Substitutions in a helical minibinder against an SRPBCC family protein from Acidobacteriota

Target sequence: MTSIKTATASLPISAEALYTFLADLSKHRAFLEPAAMSFQGTADAHSYVIEVMGMKMPQELVAKTRTPGQLVSLVPGAKKMFDHELRFEIAAAGAGSTLRLVDEADIPMMMQMMGAEKLLQGQLDTALARIQELAANGGLA

Starting binder, 63 residues: SSSSDESELMYFAYAGAFIRELRREYRAARRRGGEDSEEARRLRRKLRLAQKLYRERYRRYRN

Structure prediction before any mutation:
């Protein structure tokens, strides 16, 4: 089991507004594109395609836990390379909020040899940076 | 089920591509410094492990 975490970022929106955005998985397109292709989603699940090692990799995530103002977590759907849980950890900070992404992953040895941990770290850091940008520019509404 | 089969086939596609890349790197290292060079020995060990993991998972998938 590997725990992959971002830094904690400060956002200029309330924890409730951030939660409302993240709890609707159809809205995740806003921070997954352009790397994510063919994005489709509902409030409860989304799928898309990323490119890894020059090949198309389908991704499918389903909401697991949604605690207002505090947590949204996702787990893989039926198509998965390994078991993992992605957590969006939210806290109030005055009129604003903080956000950290954590992925708890059971990565097979072969995939560790291929560099999966570094790849996941980069994906989480990029997603956080994009959410920060959207929050600063009013794009999370 | 087809969903489980799709996940395993995806794994084998990525693992196979990785093994092909390792094979190319090993052969290049062997040409540069011979099979006893540190680089060639490191890549051979890595290649053998990847092939072992691939075969072990493929056997379980078929069963």
């Amino acid at each position: 089991m590997t725990s992959i975490k971002t830094a904690t970022a400060s956002l200029p929106i309330s924890a409730e507004a951030l939660y409302t955005f993240l709890a609707d998985l159809s809205k995740h397109r806003a921070f997954l594109e352009p790397a994510a292709m063919s994005f489709q989603g509902t409030a409860d699940a989304h799928s898309y395609v990323i490119e890894v090692m020059g090949m198309k990799m389908p991704q499918e995530l389903v909401a697991k836990t949604r605690t207002p103002g505090q947590l949204v977590s996702l787990v893989p759907g039926a198509k998965k390379m390994f078991d993992h849980e992605l957590r969006f950890e939210i806290a109030a900070a005055g009129a604003g909020s903080t956000l950290r992404l954590v992925d708890e992953a059971d990565i097979p040895m072969m995939m560790q040899m291929m560099g999966a941990e570094k790849l996941l770290q980069g994906q989480l850091d990029t997603a956080l940076a994009r959410i920060q940008e959207l929050a600063a520019n009013g794009g999370l509404a | 089920s087809s969903s489980s089969d799709e996940s395993e086939l995806m794994y084998f596609a990525y693992a196979g591509a990785f093994i092909r890349e390792l094979r190319r790197e090993y052969r290049a290292a062997r040409r540069r410094g011979g099979e006893d060079s540190e680089e060639a020995r490191r890549l051979r060990r890595k290649l053998r492990l990847a092939q072992k993991l691939y075969r072990e998972r493929y056997r379980r998938y078929r069963n």

The site on this SRPBCC protein is rich in methionine, whose flexible, nonpolar side chain can adapt to many partners. Target V52, M55, M57 and P58 lie in strands, with M53 in a connecting loop. Another loop carries A78, K79, K80 and M81, and P108 leads into a helical stretch bearing M109, M110, M111, M113 and M114.

In the starting binder, helix 1 runs past all three regions, while helix 2 meets the target's helical stretch. All structures and outcomes here are computed, by predicting each complex and evaluating its interface, and none is measured. Each candidate is made from the working design, meaning the best one so far, and is compared with it.

1. S7N, in helix 1, makes the binder more likely to bind, by the model. The original serine hydrogen bonds to the backbone of target K80. Asparagine keeps that bond, adds one to the backbone of target A78, and rests against K79 and K80. A salt bridge between binder E6 and target K79 disappears in the process. The longer amide side chain probably spans this loop better than a hydroxyl can, enough to outweigh the lost charge pair. S7N joins the working design.

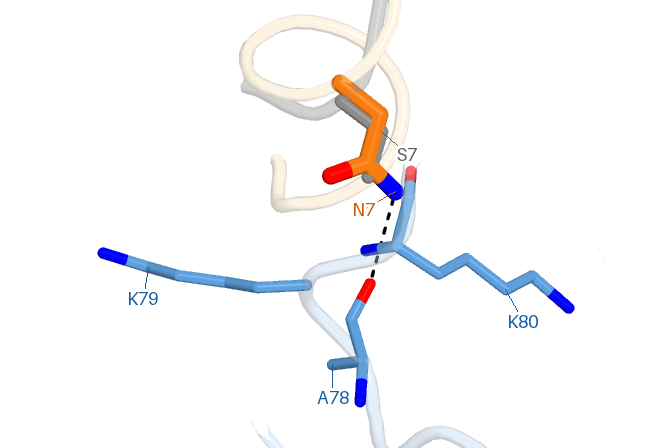
S7N beside target A78, K79 and K80, with the old side chain in gray, the new one in orange and target residues in blue. In every panel, a dashed line is a polar contact in that particular model; the text counts only contacts that most of the models share.

2. Q51E, in helix 2, leaves the calculation about where it was. Neither glutamine nor glutamate makes steady contact with the target. The substitution adds a negative charge while keeping nearly the same shape, and that charge apparently has no partner across the interface. The working design keeps Q51.

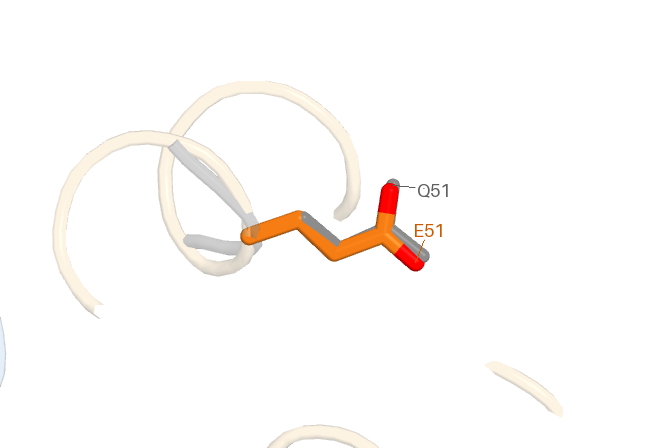
Q51E, with no target residue near enough to be drawn.

3. A50H, also in helix 2, is strongly disfavored by the calculation. Alanine sets its methyl group against target M110, and with histidine the model can no longer place the binder confidently, so there are no reliable new contacts to read. A likely explanation is that the helix comes too close to the target here to admit a bulky, partly polar ring. A50 stays.

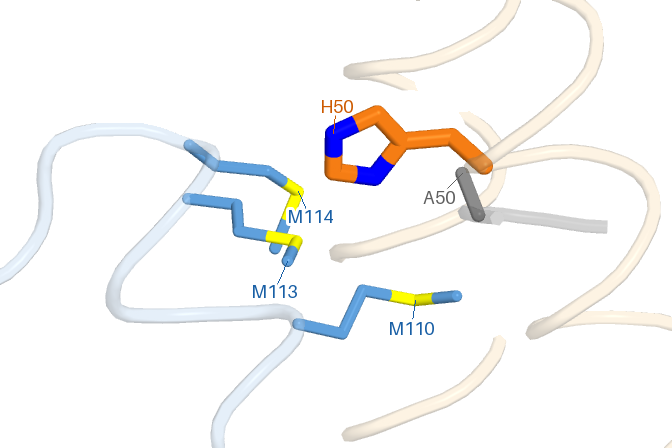
A50H with target M110, M113 and M114.

4. With F18I in helix 1, the binder is far less likely to bind, by the model. Phenylalanine lies across target M110, M113 and M114. Isoleucine retains M110 and M114, gives up M113, and picks up M53 and M111. Its neighbors shift as well: binder Y11 trades target M110 for P108, and binder Y14 gains contact with target M81 and M111 but loses its hydrogen bonds to the K56 and M57 backbone.

Those new contacts do not compensate. Aromatic faces pair well with methionine, and replacing the ring with a shorter, branched side chain seems to seat the helix less favorably. F18 is retained.

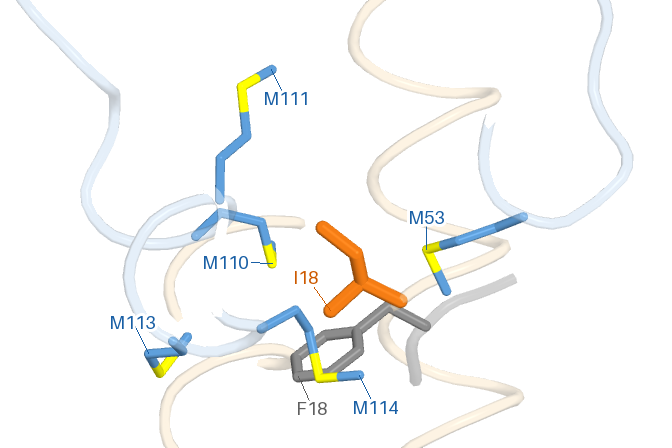
F18I among target M53, M110, M111, M113 and M114.

5. The calculation heavily disfavors R57Y in helix 2. Arginine only grazes target P108, yet the tyrosine candidate has no dependable predicted arrangement on the target. So slight a contact does not explain so large a loss. A rigid ring may be harder to accommodate at this edge than a flexible, charged chain, but that is conjecture. R57 remains.

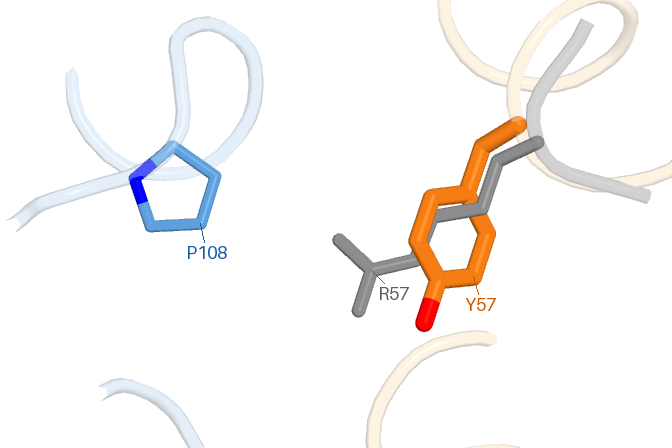
R57Y next to target P108.

6. A17Y, in helix 1, is neither favored nor disfavored. Alanine is just within reach of target M53 and M55, and tyrosine makes fuller contact with both. Meanwhile, binder Y14 loses its hydrogen bond to the backbone of target M57. The gain and loss may cancel, or the added packing may simply be worth little. The working design keeps A17.

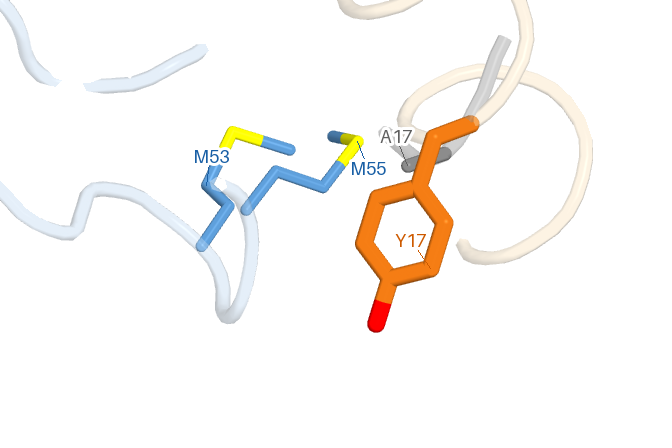
A17Y alongside target M53 and M55.

7. A15V, in helix 1, leaves the binder much less likely to bind, by the model. Both side chains touch target M110, and the only other change is that binder F18 gains contact with target M53, so the contacts alone do not account for the result. Valine's extra methyl groups could crowd a close approach to M110, and its branching near the backbone also suits a helix less well than alanine does. A15 stays.

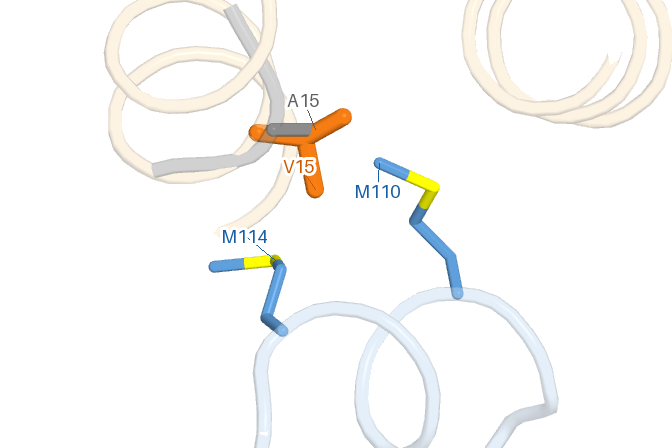
A15V with target M110 and M114.

8. M10Q, in helix 1, comes out about even in the calculation. Methionine contacts target M57, P58 and M81, whereas glutamine keeps only M81. Binder Y14 also gains target M81 and loses V52. Since a polar side chain of similar length can shed this packing at no clear cost, position 10 probably contributes less than its place in the interface suggests. With no advantage to the change, M10 is kept.

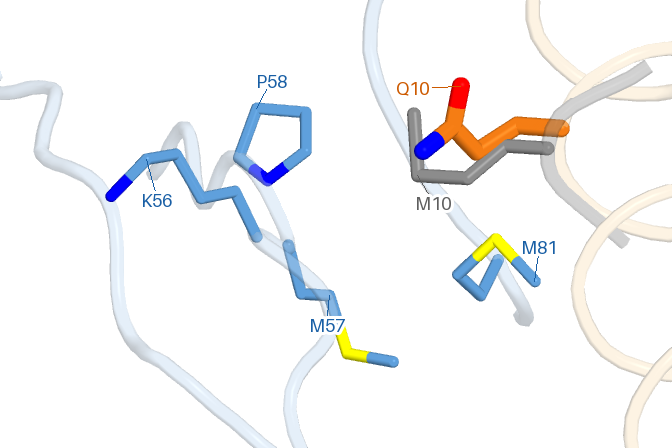
M10Q near target K56, M57, P58 and M81.

9. Y14L, in helix 1, is favored by the calculation. Tyrosine lies against target V52, M55 and M57 and hydrogen bonds to the backbone of M55, K56 and M57. Leucine's side chain cannot make those bonds, but it preserves the packing and extends it to target M53 and M114. In addition, binder Y11 now reaches target M111, and binder F18 reaches target M53.

A compact nonpolar side chain seems to fit better between the target's strands and its helical stretch. The tyrosine's hydrogen bonds may also have offered little net benefit, since polar groups must give up water to form them. Y14L is carried forward with S7N.

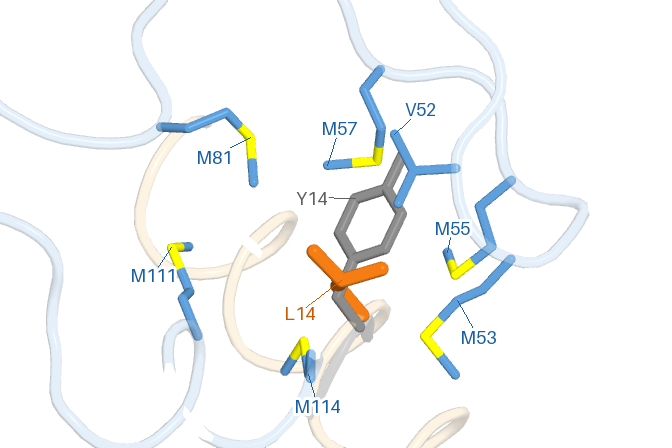
Y14L amid target V52, M53, M55, M57, M81, M111 and M114.

10. By the model, L53Q in helix 2 makes binding less likely. The binder's leucine touches both M109 and M110 of the target, while glutamine holds only M109. An amide is a poorer match for these nonpolar side chains, and the lost M110 contact plausibly adds to the cost. Binder L53 is retained.

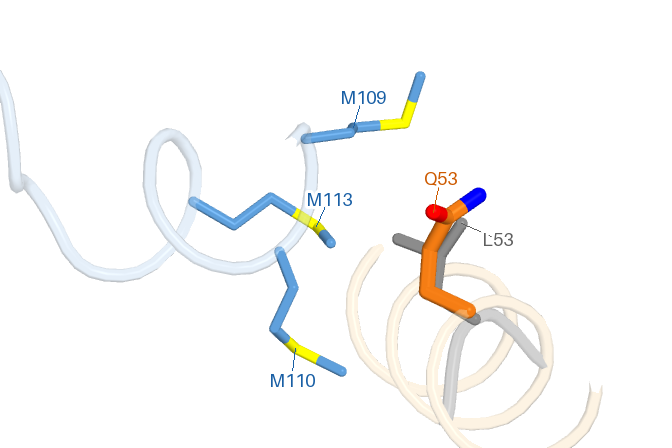
Binder L53Q facing target M109, M110 and M113.

11. R57F, in helix 2, is strongly disfavored. Arginine again makes only glancing contact with target P108, and phenylalanine, like tyrosine, leaves the model unsure where the binder sits. The tyrosine hydroxyl is therefore unlikely to have been the cause earlier. Both substitutions introduce a ring and remove a positive charge, so these candidates cannot tell us which matters. R57 stays.

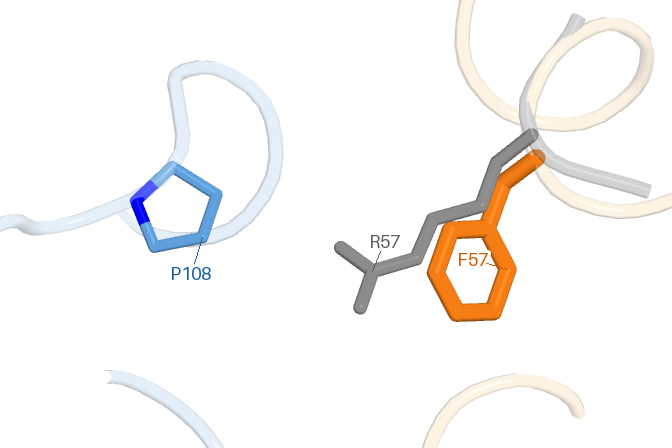
R57F beside target P108.

12. The calculation disfavors L53A in helix 2. Where the binder's leucine sits firmly against target M109 and M110, alanine scarcely reaches either. Alanine is nonpolar and forms helices readily, so the likely problem is its size. Together with L53Q, this suggests that the position needs both reach and hydrophobic character, and the leucine is kept.

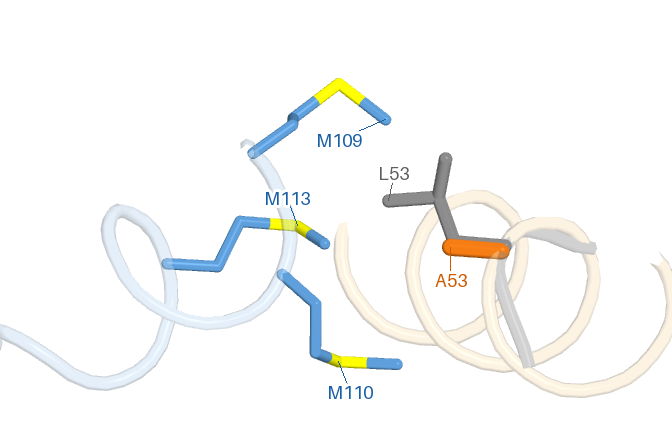
Binder L53A with target M109, M110 and M113.

13. L14W, in helix 1, gives a candidate that is less likely to bind, by the model. Tryptophan shares leucine's contacts with target V52, M55, M57 and M114, loses M53, and adds M81 and M111. Leucine has now outperformed both tyrosine and tryptophan here, which suggests that a large, flat ring fits this space less well even when it touches more of the target. The working design keeps L14.

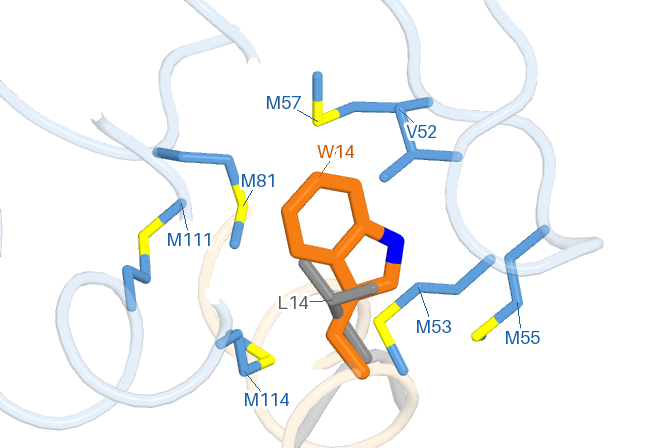
L14W among target V52, M55, M57, M81, M111 and M114.

14. S3P, near the start of helix 1, makes no appreciable difference to the calculation. Serine brushes target A78, and proline settles more fully against it. Proline is often tolerated in the first turn of a helix, which may explain the lack of a penalty, while the contact appears too peripheral to help. S3 remains.

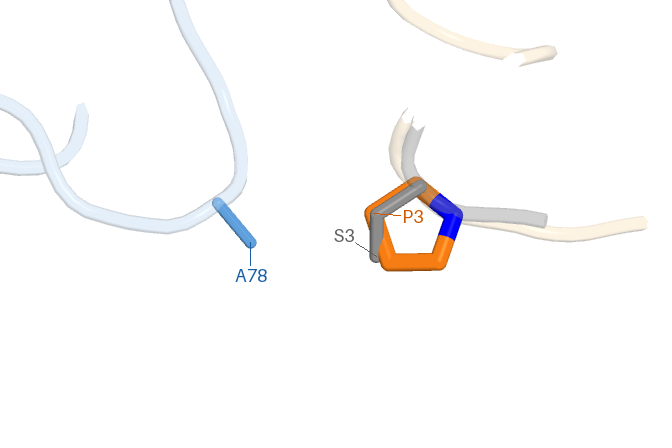
S3P next to target A78.

15. With L9E in helix 1, the binder is about as likely to bind as before, by the model. Neither residue has a lasting contact with the target. Even a switch from nonpolar to charged has little effect, presumably because this side chain points away from the site. The substitution is not adopted.

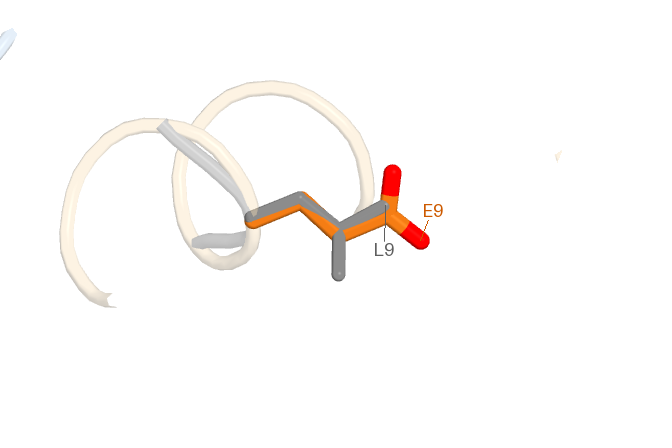
L9E, with no target residue close enough to show.

16. E21L, in helix 1, is a draw in the calculation. Glutamate has no steady partner on the target, whereas leucine reaches target M53. As with A17Y, more nonpolar contact around that methionine brings no clear gain, perhaps because it lies at the rim of the interface. E21 stays.

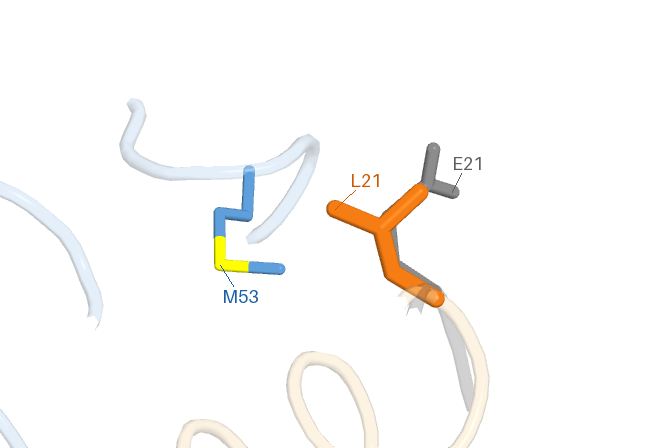
E21L beside target M53.

17. L43V, in helix 2, leaves the predicted likelihood of binding essentially unchanged. Neither leucine nor valine engages the target consistently. The contrast with A15V suggests that the cost of a valine in these helices depends on its surroundings. L43 is kept.

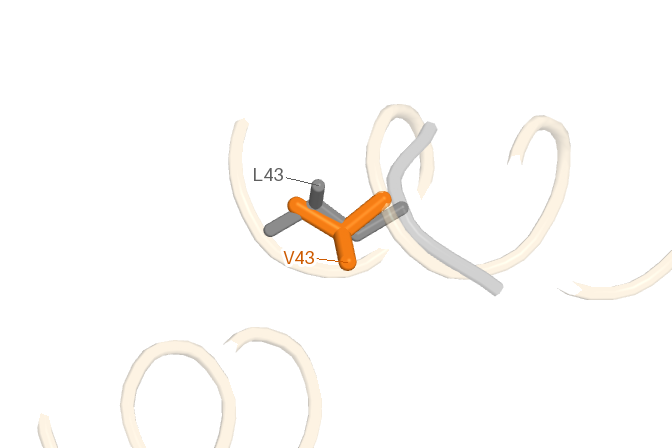
L43V, with no target residue within drawing range.

The best design overall is S7N+Y14L, from candidate 9. By the model it is more likely to bind than the starting binder, and its interface is predicted with confidence.

Final sequence: SSSSDENELMYFALAGAFIRELRREYRAARRRGGEDSEEARRLRRKLRLAQKLYRERYRRYRN

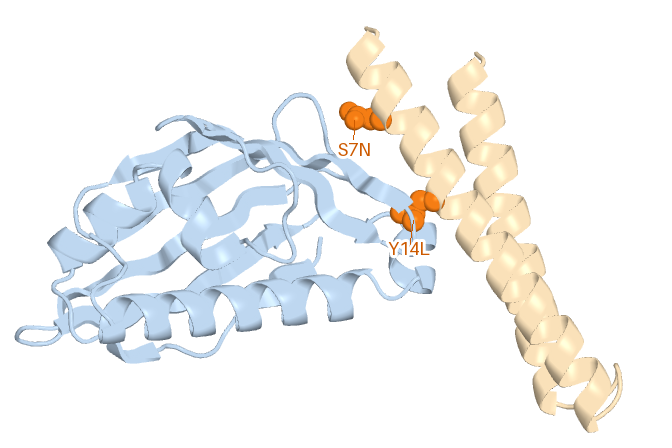
The whole final complex, with the target in pale blue, the binder in pale orange and the side chains changed by S7N+Y14L as orange spheres.

For this target, the predictions favor a closely fitted nonpolar surface over the methionines, with a polar anchor at one end. That anchor is binder N7, whose amide hydrogen bonds to the backbone of target A78 and K80. In the center, binder position 14 does best with leucine, linking the target's V52 to M57 region with M114, and position 18 prefers phenylalanine to isoleucine across target M110, M113 and M114.

Target M110 is a hub, touched by binder Y11, A15, F18, A50 and L53. Around it, the calculation favors small alanines at 15 and 50 and a hydrophobic side chain with leucine's reach at 53. Binder Y11, K46 and L49 also lie against the target's helical methionines, but their preferences are untested.

The predictions argue against enlarging binder A15 or A50, putting a large aromatic at 14, exchanging the ring at 18 for isoleucine, making 53 short or polar, or replacing R57 with an aromatic. Binder position 10 tolerates glutamine, the substitutions tried away from the interface are neutral, and extra packing from positions 3, 17 or 21 brings no clear predicted benefit.